The target is the membrane-bound lysozyme-inhibitor of c-type lysozyme from Sphingomonas.

Target sequence: MPYLPLALIVLTAPVPAQSGATIPAKFRGEWARTLADCRARGGENSAGFTVAADMVVYYEDSDVMQQVRLTDPNTLTYKSKFVSADGEEPSEGTLRLSADGKRMLGSTREEDLIRCPG

Starting minibinder: SEIEKLIEELEELAEEMRKLAEKKNITEEDKKEAKKILKEFYGLKNDFMKAVREELEKGDEEEEEELEAQTDYMFSLLYQMILLYLQISDQ

Predicted complex (target, then binder):
């Protein structure tokens, strides 16, 4: 009547903490240039996007994650399939958070996005 | 509610796309229909996100958990829609 030793079970645990295609929760949410854009959903010309568990979602298209890698606690790189009404193509990108997680950092400060309330 | 109504419309579009993807012979007209359905889904997704924001501004903590679950569900439908769309487009 030995108990289940943990060492004997470890070999069948298949699932890592996350697959390589899942975006960590701290990156998820709606991101926009201004609060006004949050209220209006930015429309067609917004630079904003929504980050979900397996996608970065734009106005009428999406990056569907195929590989996600954390390069540090606030930065990830991804490989994706970019899908629109015109078809699909391979794509890649980077998501960078400010230290407090409230901004998605752009190439310049003017391109930074805020996390929409909520 | 408006959010529940939008969820029902999103589910109807997902069902339409699924029926399209199950056809034995996908025509060029079917591919055009799939594009239309996907664009309609994005439109309703945009309406959904606006409705969710308006509710979140009311500040009810219990509502926030339900709204988050509904939002996760909506994006799961979008993911499914995209996979079906790609399947149709590859025919």

All structures and effects on binding here are a prediction model's informed guesses, and none has been measured.

Q: With the starting binder as the template, what do Y42N, N46Y and R53E do?

A: Predicted affinity falls sharply. All three sit on binder helix 2. Asn42 gives up tyrosine's contacts with target Glu60, Asp61 and Ser62, Tyr46 only grazes target Tyr59, and Glu53 loses the salt bridge to target Glu30. The binder shifts, and no single mutation can be blamed.

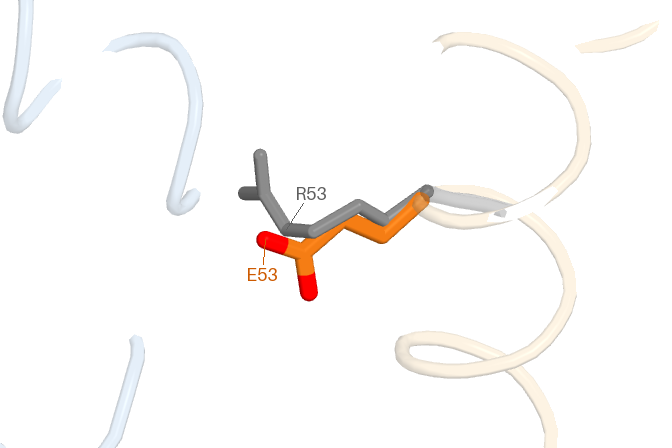
R53E, with the old binder laid onto the new pose: old side chains are gray, new ones orange and target residues blue, though none is close enough here. In every panel, a dashed line is a polar contact in that particular model; only those that persist from model to model count as bonds in the text.

Q: What about K45M alone?

A: Computed binding goes down a long way. Lys45, on binder helix 2, donates a hydrogen bond to the backbone of target Tyr58. Methionine's side chain cannot, and the pose moves, suggesting that this bond helps position the helix.

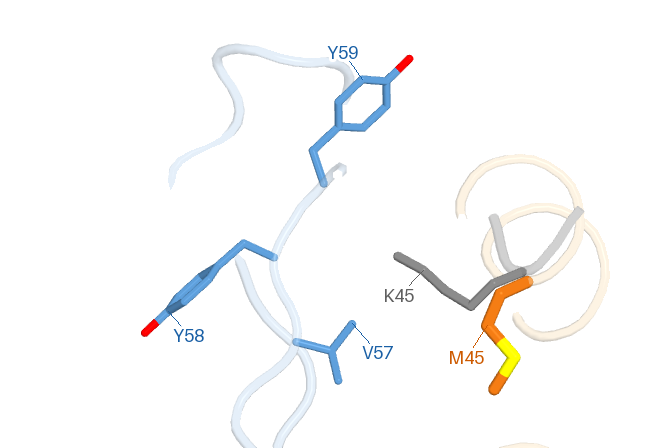
K45M beside target Val57, Tyr58 and Tyr59.

Q: How do K35F and N46Y fare together?

A: They are expected to hurt badly. In the template, Lys35 brushes target Ala85 and Asn46 rests against target Tyr59. With two bulky rings in their place, the binder cannot be placed reliably, so its new contacts offer no explanation.

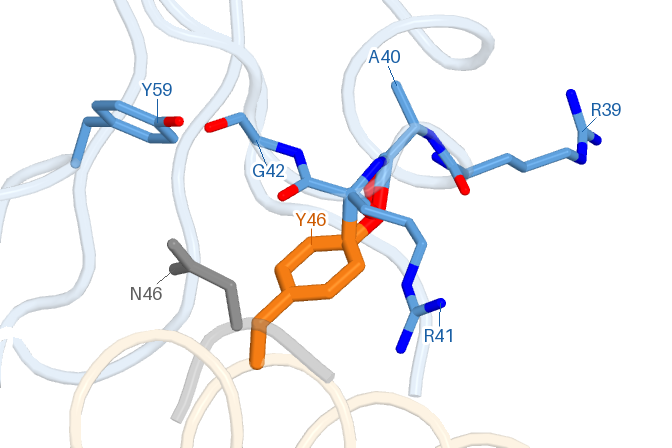
N46Y with target Arg39, Arg41 and Tyr59.

Q: What comes of Y42R, R53E and Y85R?

A: Predicted affinity is about level, and the template stays. Binder Arg42 still lies against target Glu60 and Asp61, while Arg85, on helix 3, keeps touching target Val83 and adds a salt bridge to Glu88. Such gains may offset the contacts lost at binder position 53.

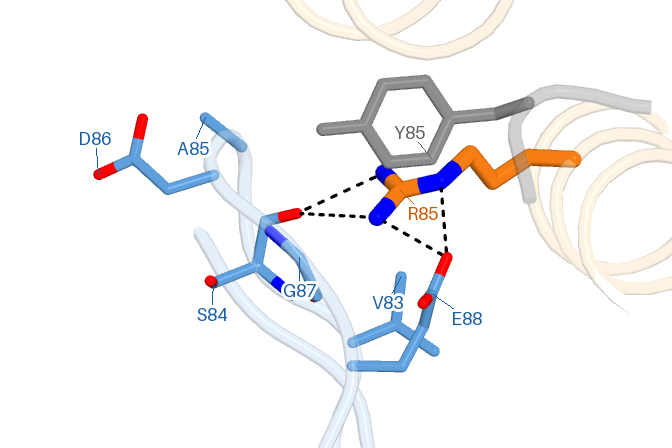
Y85R alongside target Val83 through Glu88.

Q: What happens with E68D and S89L on helix 3?

A: Predicted affinity rises, and this design becomes the template. Binder position 68 has no steady contact before or after, and Leu89 just reaches target Gly87. Binder Asp90 also no longer sits near target Glu88, which may ease repulsion, but neither mutation is tested alone.

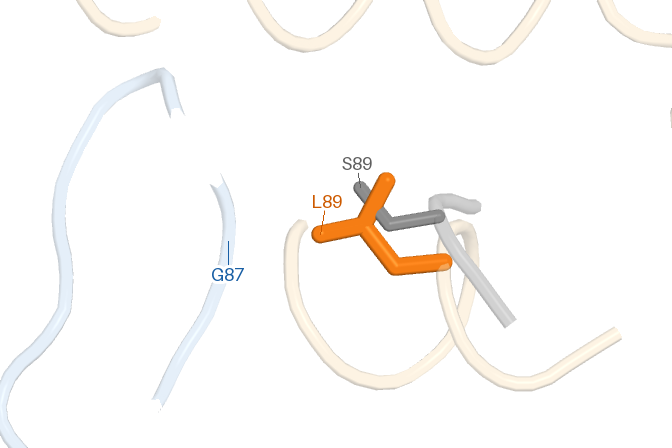
S89L next to target Gly87.

Q: How does this template respond to R53W, Y79D and L86H?

A: Computed binding goes down steeply. Binder Trp53 touches the target but cannot replace the salt bridge to its Glu30. On helix 3, Asp79 puts a negative charge beside target Asp54, where tyrosine had packed, and His86 trades contact with target Val83 for hydrogen bonds to Lys81 and Glu88. Any of these could contribute.

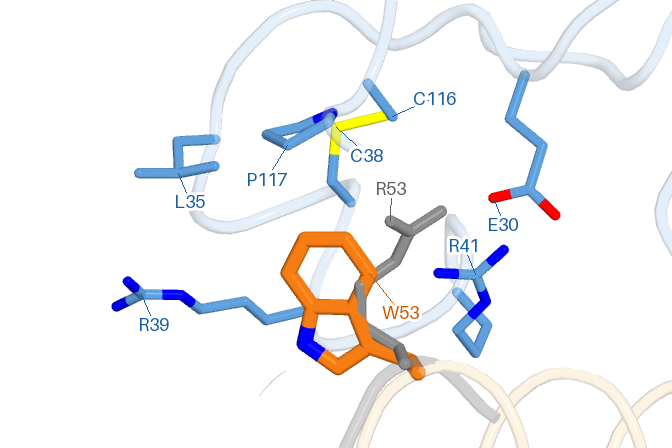
R53W among target Glu30, Cys38, Arg39 and Pro117.

Q: What does N46K do by itself?

A: It is predicted to impair binding severely. Lysine still leans on target Tyr59 but loses asparagine's hydrogen bond to that residue's backbone, and the binder moves. In this setting, apparently nothing makes up for the loss.

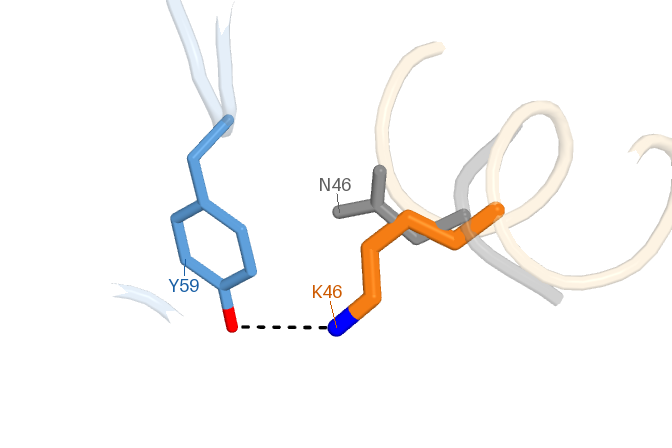
N46K beside target Tyr59.

Q: And if N46K comes with R53A?

A: Predicted affinity is roughly unchanged, so the template is kept. Binder Lys46 grazes target Tyr59, Ala53 lets go of the target, and the binder resettles, with Tyr79 against target Ala52 and Val57, and Ile82 against target Met55. The alanine seems to permit a pose that tolerates Lys46.

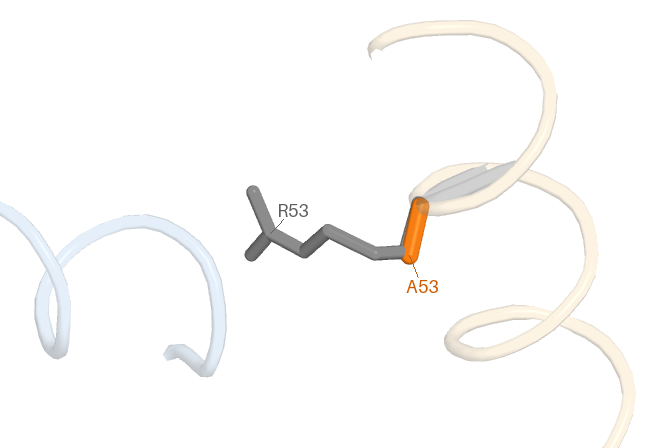
R53A, with the old binder laid onto the new pose and no target residue in range.

Q: What is the effect of M49Y and R53K?

A: Predicted affinity is lower. On binder helix 2, Lys53 preserves the salt bridge to target Glu30, while Tyr49 rests on that glutamate, leaving methionine's partner, target Arg41. The pose shifts, perhaps to fit the larger ring, though either mutation could be responsible.

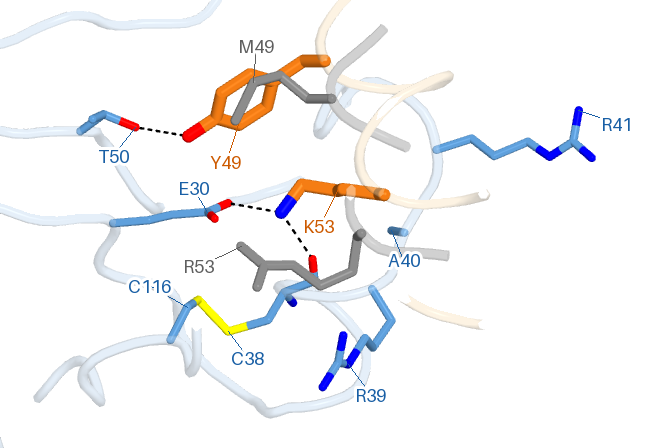
R53K and M49Y near target Glu30, Cys38, Arg39 and Arg41.

Q: What if N46K is paired with R53D?

A: Predicted affinity is far lower. Binder Lys46 gains a salt bridge to target Glu60, but Asp53 loses the one to target Glu30, and binder Tyr42 and Lys45 lose hydrogen bonds. Alongside Lys46, aspartate appears less welcome than alanine, although the contacts do not show why.

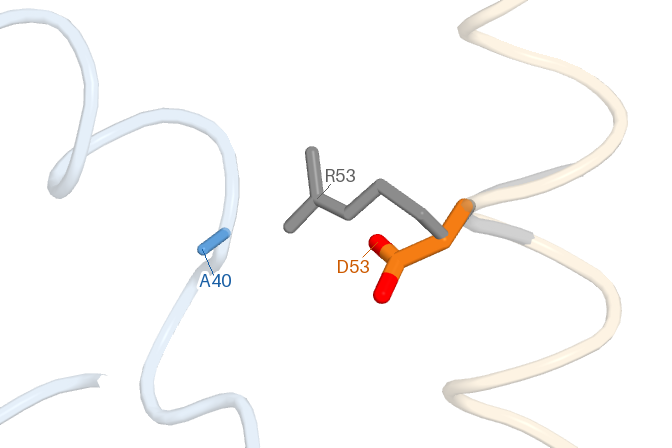
R53D beside target Ala40, with the old binder laid onto the new pose.

Q: How do Y42S, R53L and E57R turn out?

A: Computed binding goes down heavily. Binder Ser42 makes none of tyrosine's contacts, Leu53 cannot pair with target Glu30, and Arg57 removes the salt bridge that glutamate made with target Arg39. Helix 2 probably loses too many holds at once.

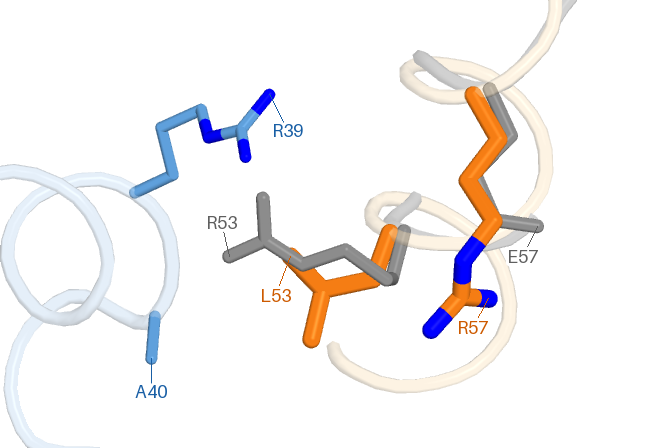
R53L and E57R near target Arg39 and Ala40, with the old binder laid onto the new pose.

Q: What about the single mutation L86K?

A: It is expected to hurt. Binder Leu86 lies against target Val83 and Glu88. Lysine forms a salt bridge with that glutamate, but leaves the valine and approaches the positive charge of target Lys81. Lost packing and repulsion may outweigh the new pairing.

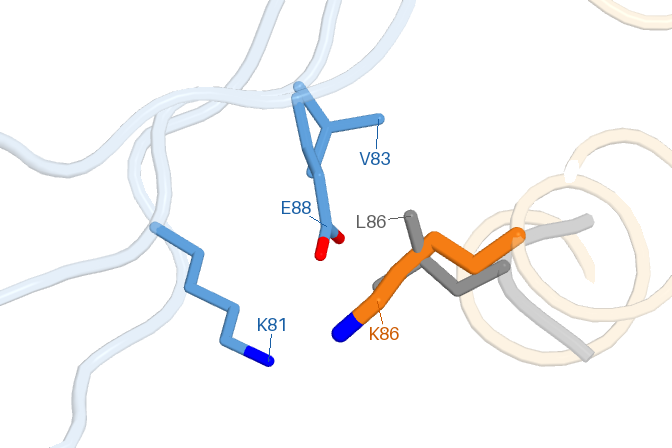
L86K with target Lys81, Val83 and Glu88.

Q: What does T71S do?

A: It is predicted to improve binding, and the design becomes the template. Neither threonine nor serine at this spot on binder helix 3 touches the target consistently, so the contacts leave the gain unexplained.

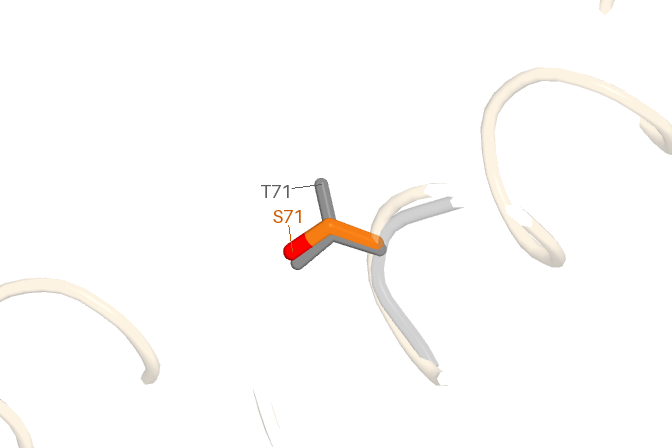
T71S, with no target residue close enough to draw.

Q: And L83R, farther along the same helix?

A: Predicted affinity falls. The mutation swaps a hydrophobic side chain for a charged one, but neither keeps up a contact with the target, and the interface shows no clear cause.

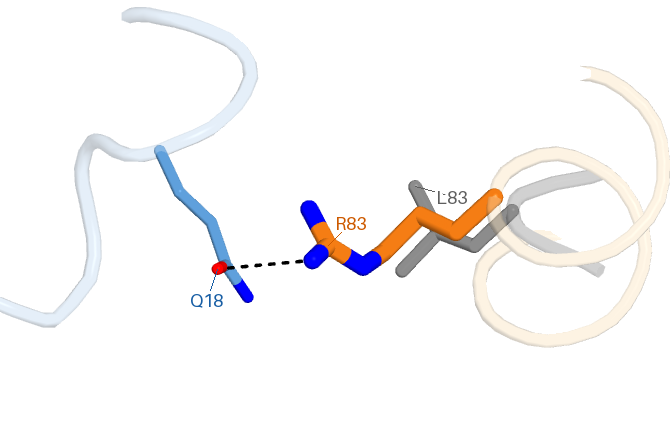
L83R with target Gln18.

Q: What happens when L44V, N46K and Y79M are combined?

A: Computed binding goes up, and all three carry forward into the template. Binder Lys46 now bridges to target Glu60 while resting on Tyr59. Binder Met79 lies against hydrophobic target Met55 and Val57, dropping tyrosine's contacts with Asp54 and Val64. Position 44 stays out of the interface. In the shifted pose, binder Asp68 pairs with target Arg39, although Tyr42 loses its hydrogen bond to target Ser62. Since N46K alone was expected to hurt an earlier template, its value seems to depend on its surroundings.

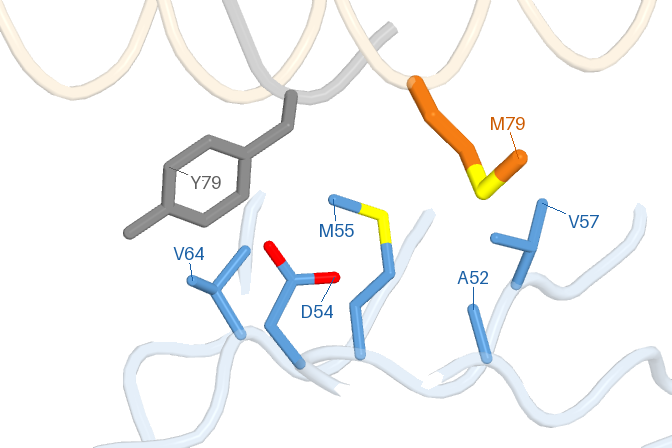
Y79M among target Ala52, Asp54, Met55, Val57 and Val64.

Q: How do K19A and R53A affect this template?

A: Predicted affinity holds steady, and the template is retained. Position 19, on binder helix 1, has no lasting target contact. Binder Arg53 now only rests against target Arg41, which alanine still grazes. With the bridge to target Glu30 already gone, there is probably little to lose.

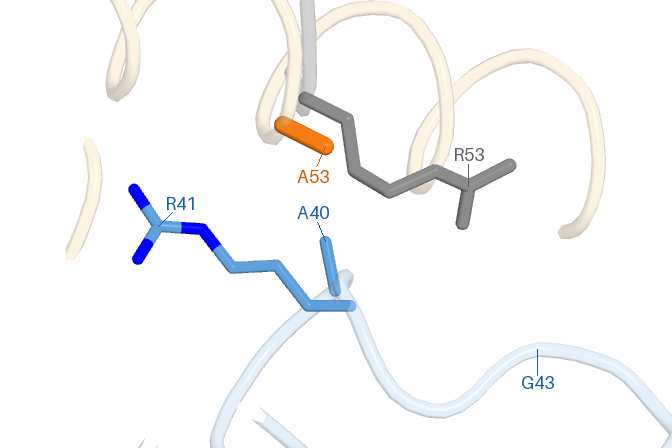
R53A near target Ala40, Arg41 and Gly43.

Q: What comes of V52Q and L89R?

A: They are predicted to impair binding greatly. In the template, Val52 skims target Arg41, and Leu89 sits against target Gly87 and Glu88. Both hydrophobic side chains become polar, but no dependable pose emerges to show which change matters.

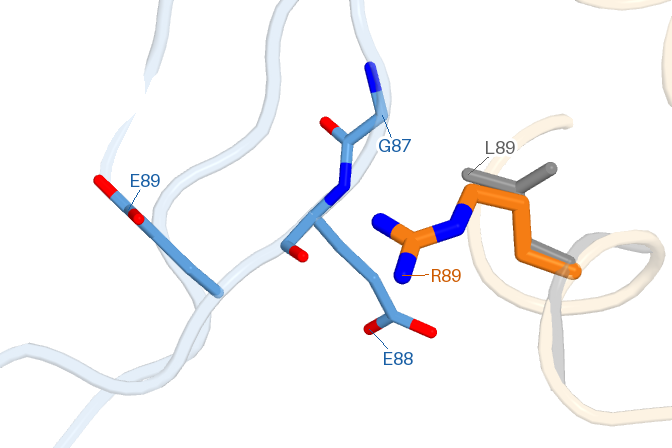
L89R near target Gly87, Glu88 and Glu89, with the variant laid onto the template's pose.

Q: How do K35R, Y42F and K58E fare?

A: Predicted affinity is much lower. Binder Arg35 swaps contact with target Ala85 for a salt bridge to Glu88, Phe42 spreads onto target Asp61, Ser84 and Ala85, and position 58 stays clear of the target. Meanwhile, binder Tyr85 loses its packing and hydrogen bond with target Ser84, so the new contacts may displace more useful ones.

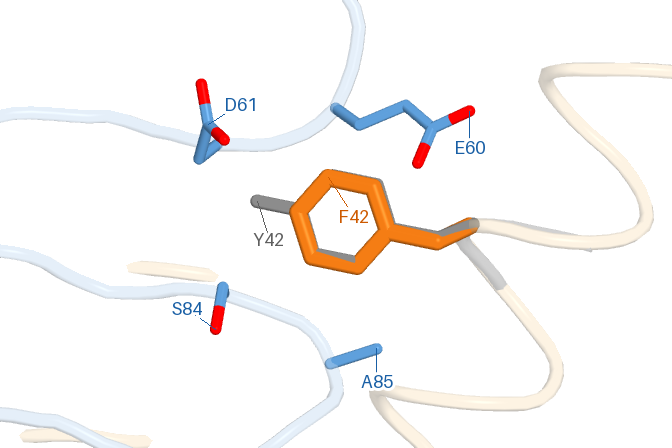
Y42F with target Glu60, Asp61, Ser84 and Ala85, the old binder laid onto the new pose.

Q: What do Y42F, K46N and M79E do together?

A: Predicted affinity falls steeply. Binder Phe42 touches target Glu60 and Asp61, while Asn46 regains the hydrogen bond to target Tyr59 but gives up the salt bridge to Glu60. Binder Glu79 leaves target Val57 and sits near the like charge of Asp54, as aspartate did earlier. The pose shifts and binder Asp68 parts from target Arg39, so repulsion is only one plausible cause.

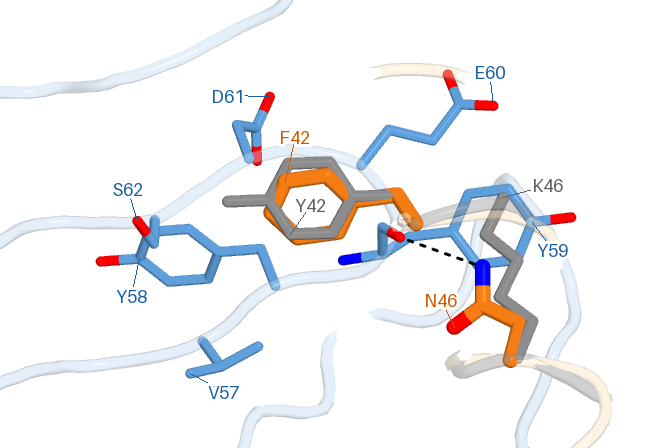
Y42F and K46N along target Val57 through Ser62, with the old binder laid onto the new pose.

The best design overall carries L44V, N46K, E68D, T71S, Y79M and S89L. Its interface is modelled with confidence, and its predicted affinity is far higher than the starting binder's.

Final minibinder: SEIEKLIEELEELAEEMRKLAEKKNITEEDKKEAKKILKEFYGVKKDFMKAVREELEKGDEEEEEELDAQSDYMFSLLMQMILLYLQILDQ

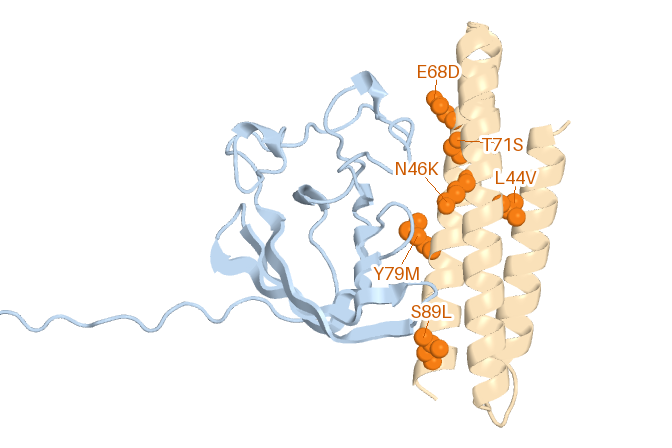
The final complex, with the target pale blue, the binder pale orange and the side chains that differ from the start as orange spheres.

What does this target want from a binder? On helix 2, the predictions favor Tyr42 against target Glu60, Lys45 donating a hydrogen bond to the target backbone at Tyr58 or Tyr59, and Lys46 pairing with target Glu60, provided the rest of the pose suits it. Binder Arg53 appears dispensable in the final pose.

On helix 3, they favor hydrophobic side chains along the target's strands: Met79 and Ile82 on target Met55, Leu86 against target Val64, Lys81 and Glu88, and Leu89 by target Gly87. Binder Tyr85 adds hydrogen bonds to the target backbone around Ser84, and binder Asp68 supplies a negative charge for target Arg39.

The predictions disfavor methionine at binder position 45, arginine at 83 and lysine at 86, each tested alone. Acids at 79, beside target Asp54, and small residues or phenylalanine at 42 also look best avoided, though they appear only alongside other mutations. A new salt bridge is not enough to raise predicted affinity, especially when it costs existing packing or hydrogen bonds.